Student: The target is an excisionase-like protein from Oceanospirillaceae, with this sequence: MPIEQLMPLHEWRTQRFTTPPSRSTVKRWCVNGHIPAKLIGGKWFVRVEEERRSTGDPLVDQVLADNGSTQTK

The starting minibinder is: SSAARVLRAKRIFFETVAEELSGPKRRRFLRSLPLVFREGEGRPAEEIVPDLEVAAEEEGDPEVMRAFLKARRLFLRALRAQ

Tutor: Every structure and effect here is computed, by comparing predicted interfaces, and none is measured.

Student: Would ordering R26S, R31Y, E39Y and E58S together give me a better binder than I have now?

Tutor: No, a far worse one is predicted. In the starting design, our reference, helix 2 uses Arg26 to touch target Asn67, Arg31 to form a salt bridge with target Glu51, and Glu39 to form another with target Arg28. Glu58, in helix 3, hydrogen-bonds through its backbone to target Thr19. The mutant has no reliable pose. Losing the salt bridges may matter, but no single mutation can be blamed.

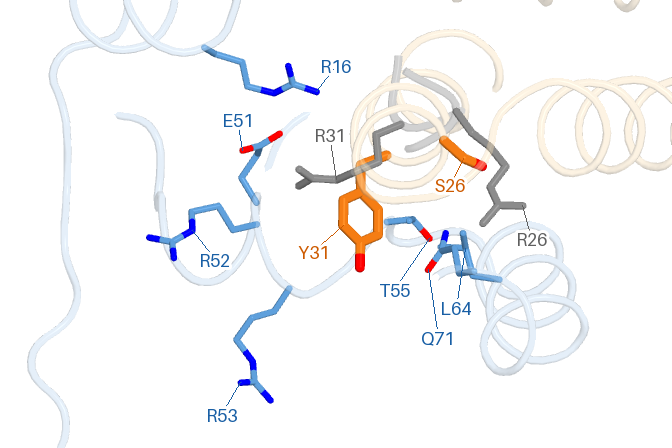
R31Y and R26S near target Arg16, Glu51 and Thr55, with old side chains gray, new ones orange and target residues blue. Only one of the repeated predictions is pictured each time, with dashes for its possible hydrogen bonds; a bond that most other predictions lack is treated as absent in the text.

Student: Describe how the E15Y, R27K mutant binds compared with the reference.

Tutor: It is predicted to bind far more weakly, with no trustworthy placement on the target. Binder Glu15, in helix 1, only grazes target Val63, while Arg27, in helix 2, rests against target Leu64. Such modest contacts don't explain so large a loss.

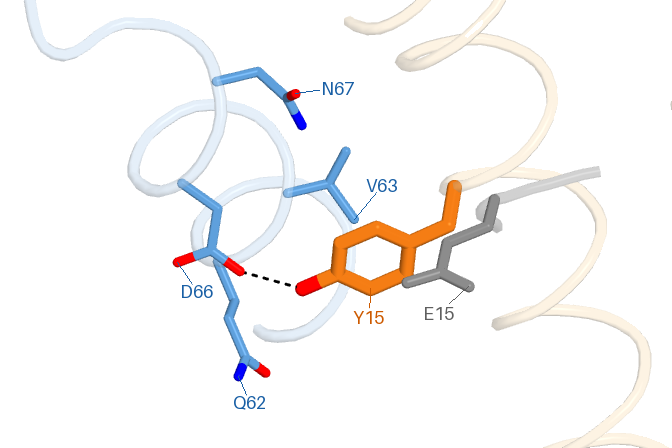
E15Y beside target Gln62, Val63, Asp66 and Asn67.

Student: Tell me if S32D compromises binding.

Tutor: Yes, predicted binding is badly compromised. Binder Ser32, in helix 2, lies against target Phe17, and with aspartate there no dependable complex emerges. A carboxylate is costly to strip of water, so it probably suits an aromatic neighbour less well than a small, neutral serine does.

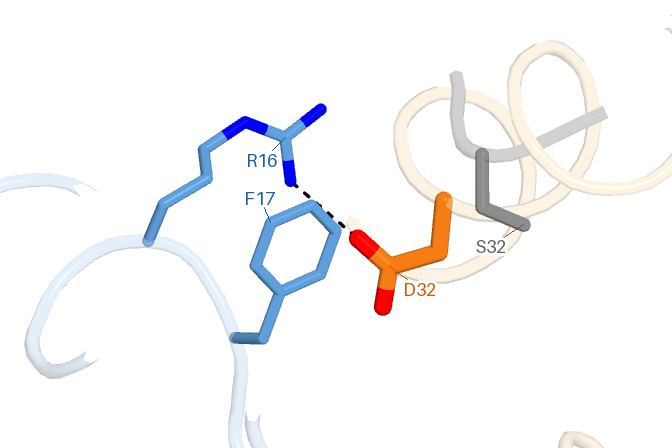
S32D with target Arg16 and Phe17.

Student: Predict the outcome of E15D with E59V on complex formation.

Tutor: Complex formation is predicted to be strongly disfavoured, leaving the pose uncertain. Binder Glu15 has just its light touch on target Val63, and Glu59, in helix 3, hydrogen-bonds to target Thr18. Aspartate and valine are both poorer helix formers than glutamate, which could contribute, though their effects can't be separated.

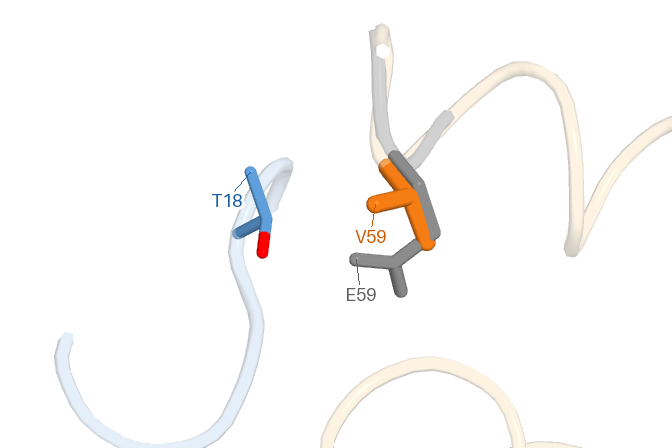
E59V near target Thr18, with the mutant overlaid on the reference pose.

Student: What is the consequence of L35E for target engagement?

Tutor: Much weaker engagement is expected. Binder Leu35, in helix 2, nestles against target Trp29, His34 and Ile35, whereas the mutant finds no convincing pose. This largely hydrophobic patch probably needs a nonpolar partner and penalizes a buried charge.

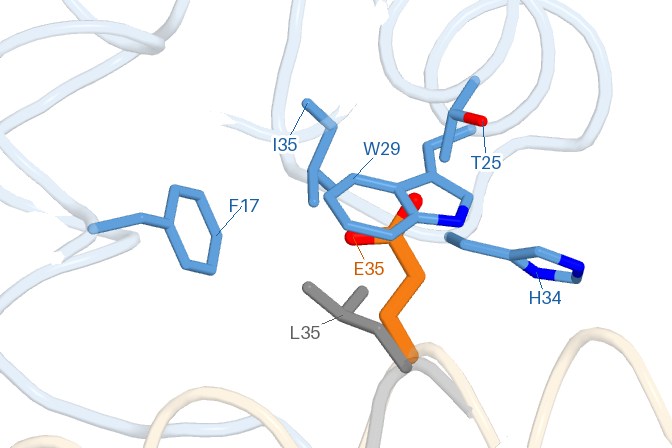
L35E among target Trp29, His34 and Ile35, overlaid on the reference pose.

Student: Assess whether R31W with E58S damages binding.

Tutor: It does; modelled binding suffers severely, and the pose becomes unreliable. Tryptophan can't reproduce the salt bridge from binder Arg31 to target Glu51, and may be too bulky beside target Arg16 and Thr55. Binder Glu58 bonds to target Thr19 through its backbone, which serine could do in principle. Still, both mutants with an aromatic residue at 31 also carry E58S, so the cause stays open.

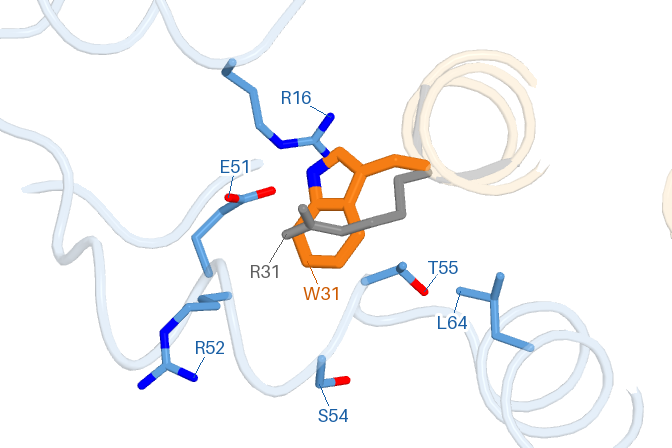
R31W near target Arg16, Glu51 and Thr55, overlaid on the reference pose.

Student: Would F14L give me a better binder?

Tutor: Yes, a better binder is predicted. Phe14, in helix 1, sits against target Leu59 and Val60; leucine keeps those contacts and also reaches target Val63. A smaller, branched side chain seems to fit this aliphatic surface better than a flat ring. Elsewhere, binder Arg28 and Arg31 gain hydrogen bonds to the backbone of target Gln15 and Arg52, respectively. This mutant becomes the reference.

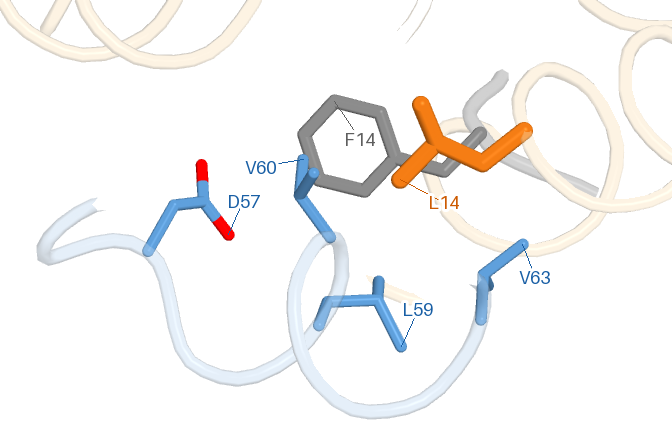
F14L against target Leu59, Val60 and Val63.

Student: How does a mutant with L14H, E15S, P34L and E39K compare with that reference?

Tutor: Its predicted binding is far weaker, with no credible pose. Histidine brings polarity to the binder's hydrophobic position 14, and serine replaces the peripheral Glu15. Leucine adds bulk where Pro34, in helix 2, meets target Thr55, Asp57 and Val60. Lysine reverses the charge of Glu39, which pairs with target Arg28. Several of these could plausibly hurt.

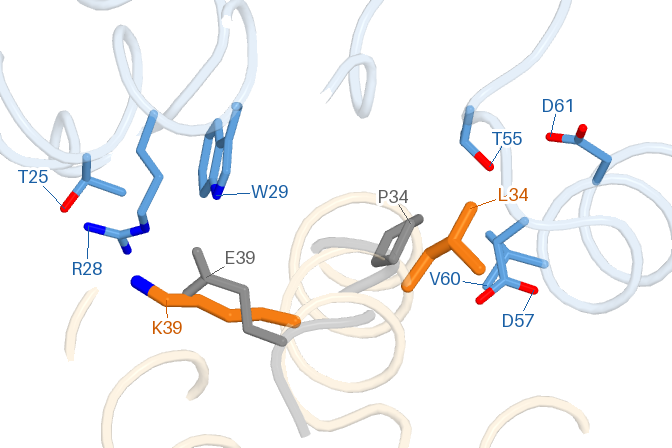
P34L and E39K with target Arg28, Trp29, Thr55, Asp57 and Val60, overlaid on the reference pose.

Student: Does R28K in the binder compromise binding?

Tutor: Yes, heavily, according to the prediction. The binder's Arg28, in helix 2, hydrogen-bonds to the backbone of target Gln15, Arg16 and Phe17, and also to Thr18. Lysine only skims that stretch, and binder Arg26 loses a hydrogen bond to target Asn67. Since the charge is unchanged, what likely matters is arginine's broad guanidinium group, which can donate hydrogen bonds in several directions.

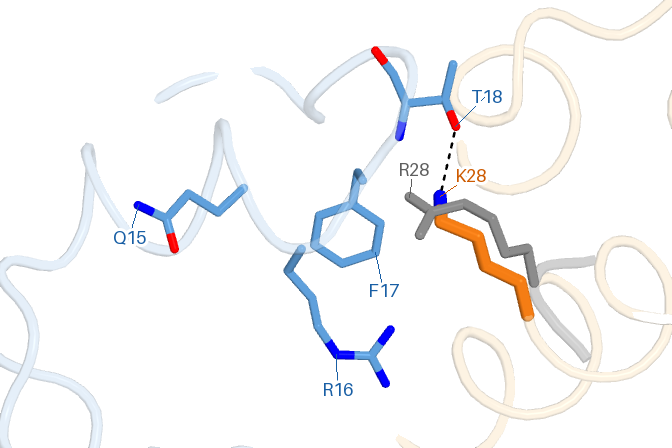
R28K alongside target Gln15, Arg16, Phe17 and Thr18.

Student: What do P24E and R38K together do to complex formation?

Tutor: Complex formation is predicted to be favoured. Both sit in helix 2, where position 24 has no persistent target contact before or after. Binder Arg38 leans on target His34 and hydrogen-bonds to the backbone of Gly56. Lysine bonds instead to the backbone of target His34 and Thr55, while touching His34 and Gly56. It may fit these loops better, or Glu24 may help the binder's own helix. Both are carried into the new reference.

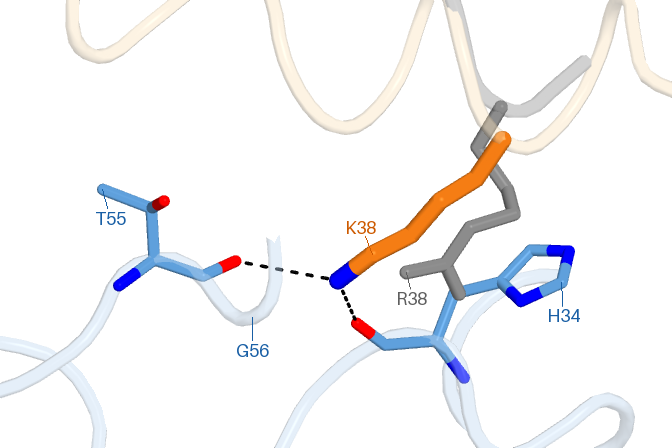
R38K with target His34, Thr55 and Gly56.

Student: Predict the consequence of R11P for target engagement.

Tutor: Probably much weaker engagement. Binder Arg11, in helix 1, lies against target Leu59 and hydrogen-bonds to Gln62. Proline keeps the Leu59 contact but loses the bond, and binder Leu7 also lets go of target Leu59. Proline lacks the backbone NH that a helix relies on, so it may distort this segment too.

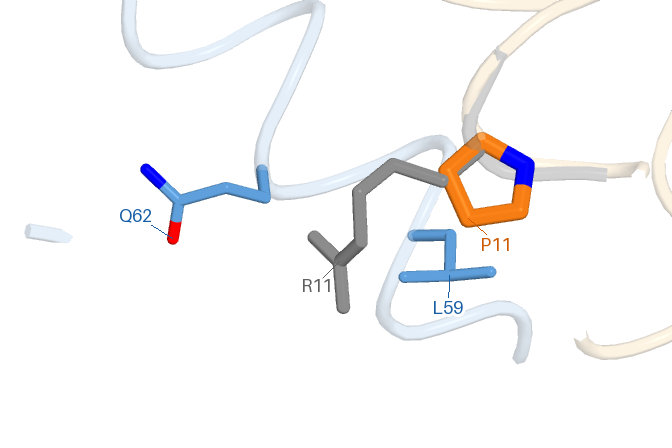
R11P beside target Leu59 and Gln62.

Student: Is S32E with L35E damaging?

Tutor: It is; predicted binding suffers greatly, and no clear pose remains. Binder Ser32 now just brushes target Arg16 and Phe17, while Leu35 contacts target Phe17, Trp29, His34 and Ile35. L35E alone is very harmful in the starting design, so it could account for this. A second acid brings no rescue.

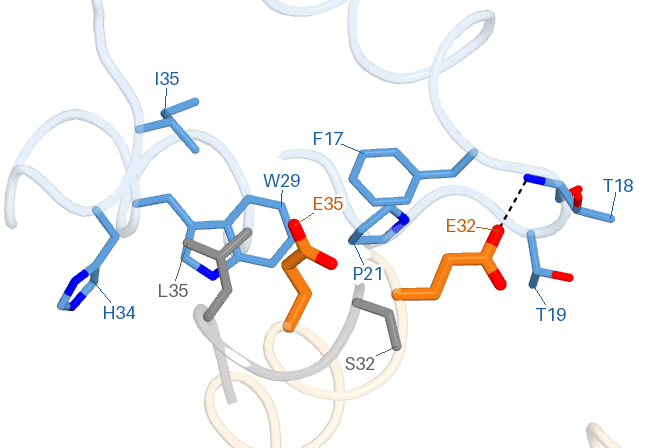
L35E and S32E near target Phe17, Trp29, His34 and Ile35.

Student: Would I get a better binder by ordering L7A, L14F, E19R and K38R together?

Tutor: No, the prediction is a far worse binder. In helix 1, Ala7 retains little of Leu7's contact with target Leu59, Phe14 meets target Leu59 and Val60 as leucine does here, and position 19 has no stable contact either way. Binder Arg38 keeps lysine's backbone hydrogen bonds but loses touch with target Gly56. These small shifts hardly explain the drop, although two of the mutations undo changes from improved mutants.

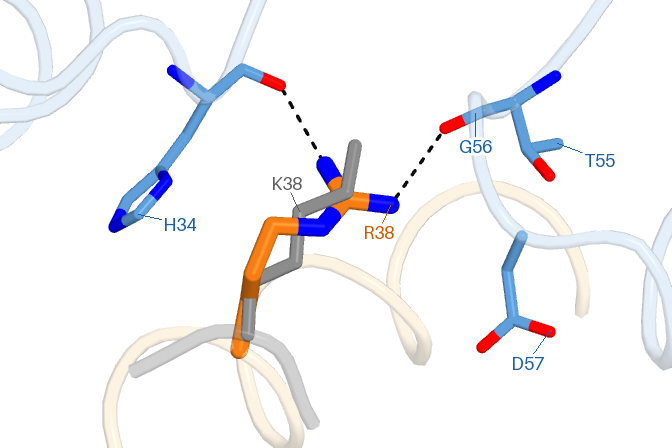
K38R with target His34, Thr55, Gly56 and Asp57.

Student: Describe how the K38M, E39Y mutant binds relative to the reference.

Tutor: It is expected to bind far more weakly, in a shifted pose. Binder Met38 touches target Trp29 and His34 but lacks lysine's backbone hydrogen bonds. Tyr39 gives up the salt bridge to target Arg28 and the hydrogen bond to Trp29; it instead lies against target Phe17, Pro21 and Trp29 and bonds to the Thr19 backbone. Binder Leu35 gains target Trp12, but Arg11 and Arg31 lose hydrogen bonds. Extra nonpolar contact apparently can't replace the polar anchors.

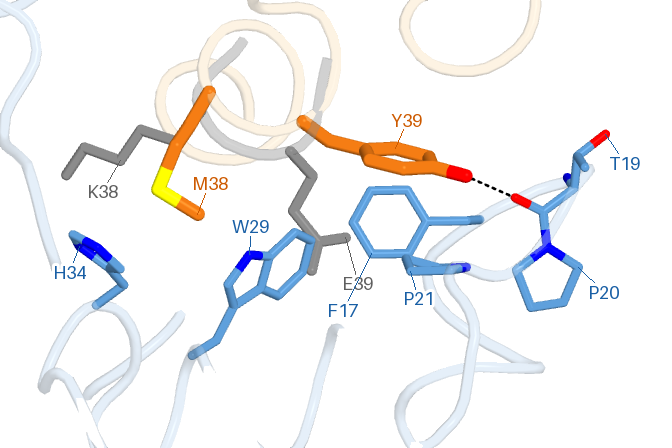
E39Y and K38M near target Phe17, Pro21, Trp29 and His34, with the old binder overlaid on the new pose.

Student: Tell me if combining K10Y, A18G, R26Q and K70R compromises binding.

Tutor: Yes, modelled binding falls sharply, without a well-defined pose. Tyrosine can't make the salt bridge from binder Lys10, in helix 1, to target Asp57. Glycine may loosen that helix at Ala18, which lightly touches target Val63 and Asn67. Binder Arg26 also meets Asn67, while Lys70, in helix 4, has no lasting target contact. The salt bridge is a reasonable suspect, but it isn't tested alone.

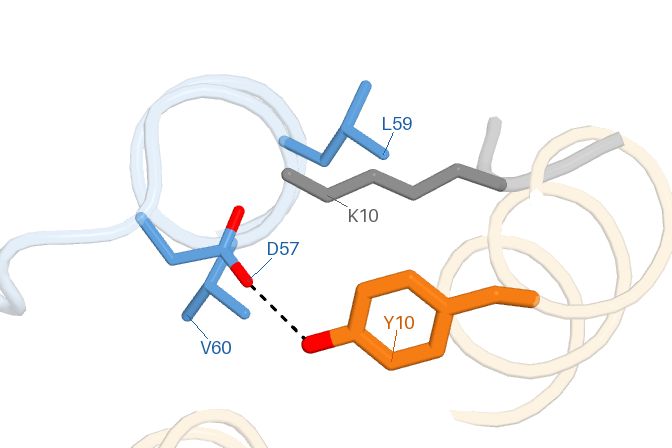
K10Y near target Asp57, Leu59 and Val60.

Student: Predict the outcome of R31A, P34A, E58Q and E59L on complex formation.

Tutor: Complex formation is predicted to be favoured. Binder Ala31 gives up the salt bridge to target Glu51, but also removes a positive charge close to target Arg16. Ala34 keeps only the target Val60 contact and may make helix 2 more regular than proline does. In helix 3, Gln58 pairs backbone to backbone with target Thr18 and Thr19, extending Glu58's bonding, and touches Pro21. Leu59 uses its backbone to keep a hydrogen bond to target Thr18.

Student: Which of those earns the credit?

Tutor: None can be singled out, and other contacts move too: binder Arg27 reaches target Arg52, binder Arg28 gains a bond from its backbone to target Arg16, and binder Leu7 leaves target Leu59. The Glu51 salt bridge does appear dispensable in this setting. All four mutations enter the reference.

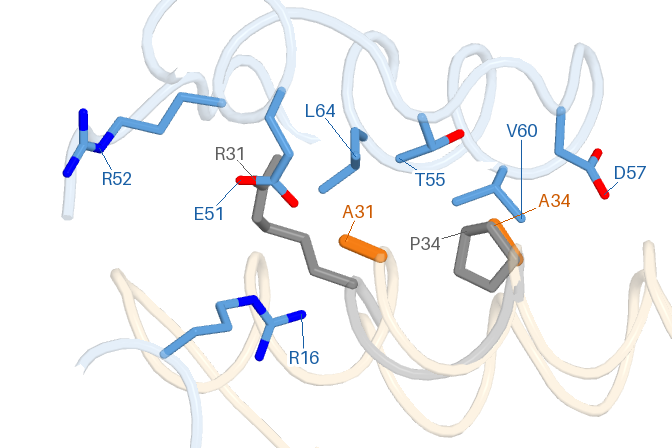
R31A and P34A with target Arg16, Glu51, Thr55 and Val60.

Student: What does K38E mean for target engagement?

Tutor: Probably far weaker engagement, as the mutant has no reliable pose. Binder Lys38 now only rests against target His34, so lost hydrogen bonds don't explain it. Glutamate may be repelled by nearby backbone carbonyls and target Asp57, surroundings that would suit lysine or arginine.

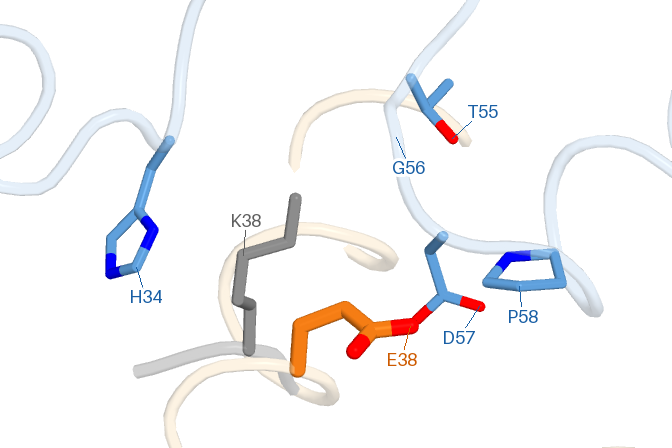
K38E near target His34, Thr55, Gly56 and Asp57, overlaid on the reference pose.

Student: Which design is best overall?

Tutor: The one carrying F14L, P24E, R31A, P34A, R38K, E58Q and E59L, which is predicted to bind far better than the start, with a confidently modelled interface: SSAARVLRAKRIFLETVAEELSGEKRRRFLASLALVFKEGEGRPAEEIVPDLEVAAEQLGDPEVMRAFLKARRLFLRALRAQ

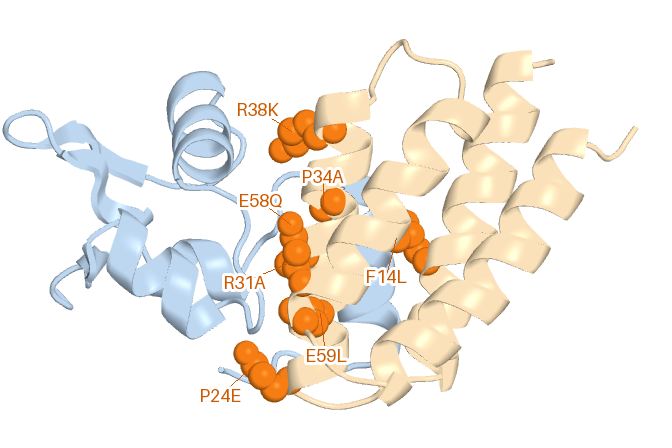
The final complex, with the target pale blue, the binder pale orange and side chains that differ from the start as orange spheres.

Student: So what does this target want from a binder?

Tutor: The predictions favour hydrophobic residues on two patches: binder Leu14, with Leu30 and Ala34, along target Leu59, Val60, Val63 and Leu64, and binder Leu35 against target Trp29, His34 and Ile35. Around these, they favour arginine at binder position 28 for the target backbone near Arg16, Arg11 for target Gln62, a small neutral residue at 32 and a positive one at 38.

Binder Lys10 and Glu39 supply salt bridges to target Asp57 and Arg28, and Gln58 and Leu59 bond through their backbones to the target's Thr18–Thr19 loop. Support for these, and for alanine at 31 and 34, comes only from contacts and combined mutations. The clearest things the predictions disfavour are acids at binder positions 32, 35 and 38, lysine at 28 and proline at 11.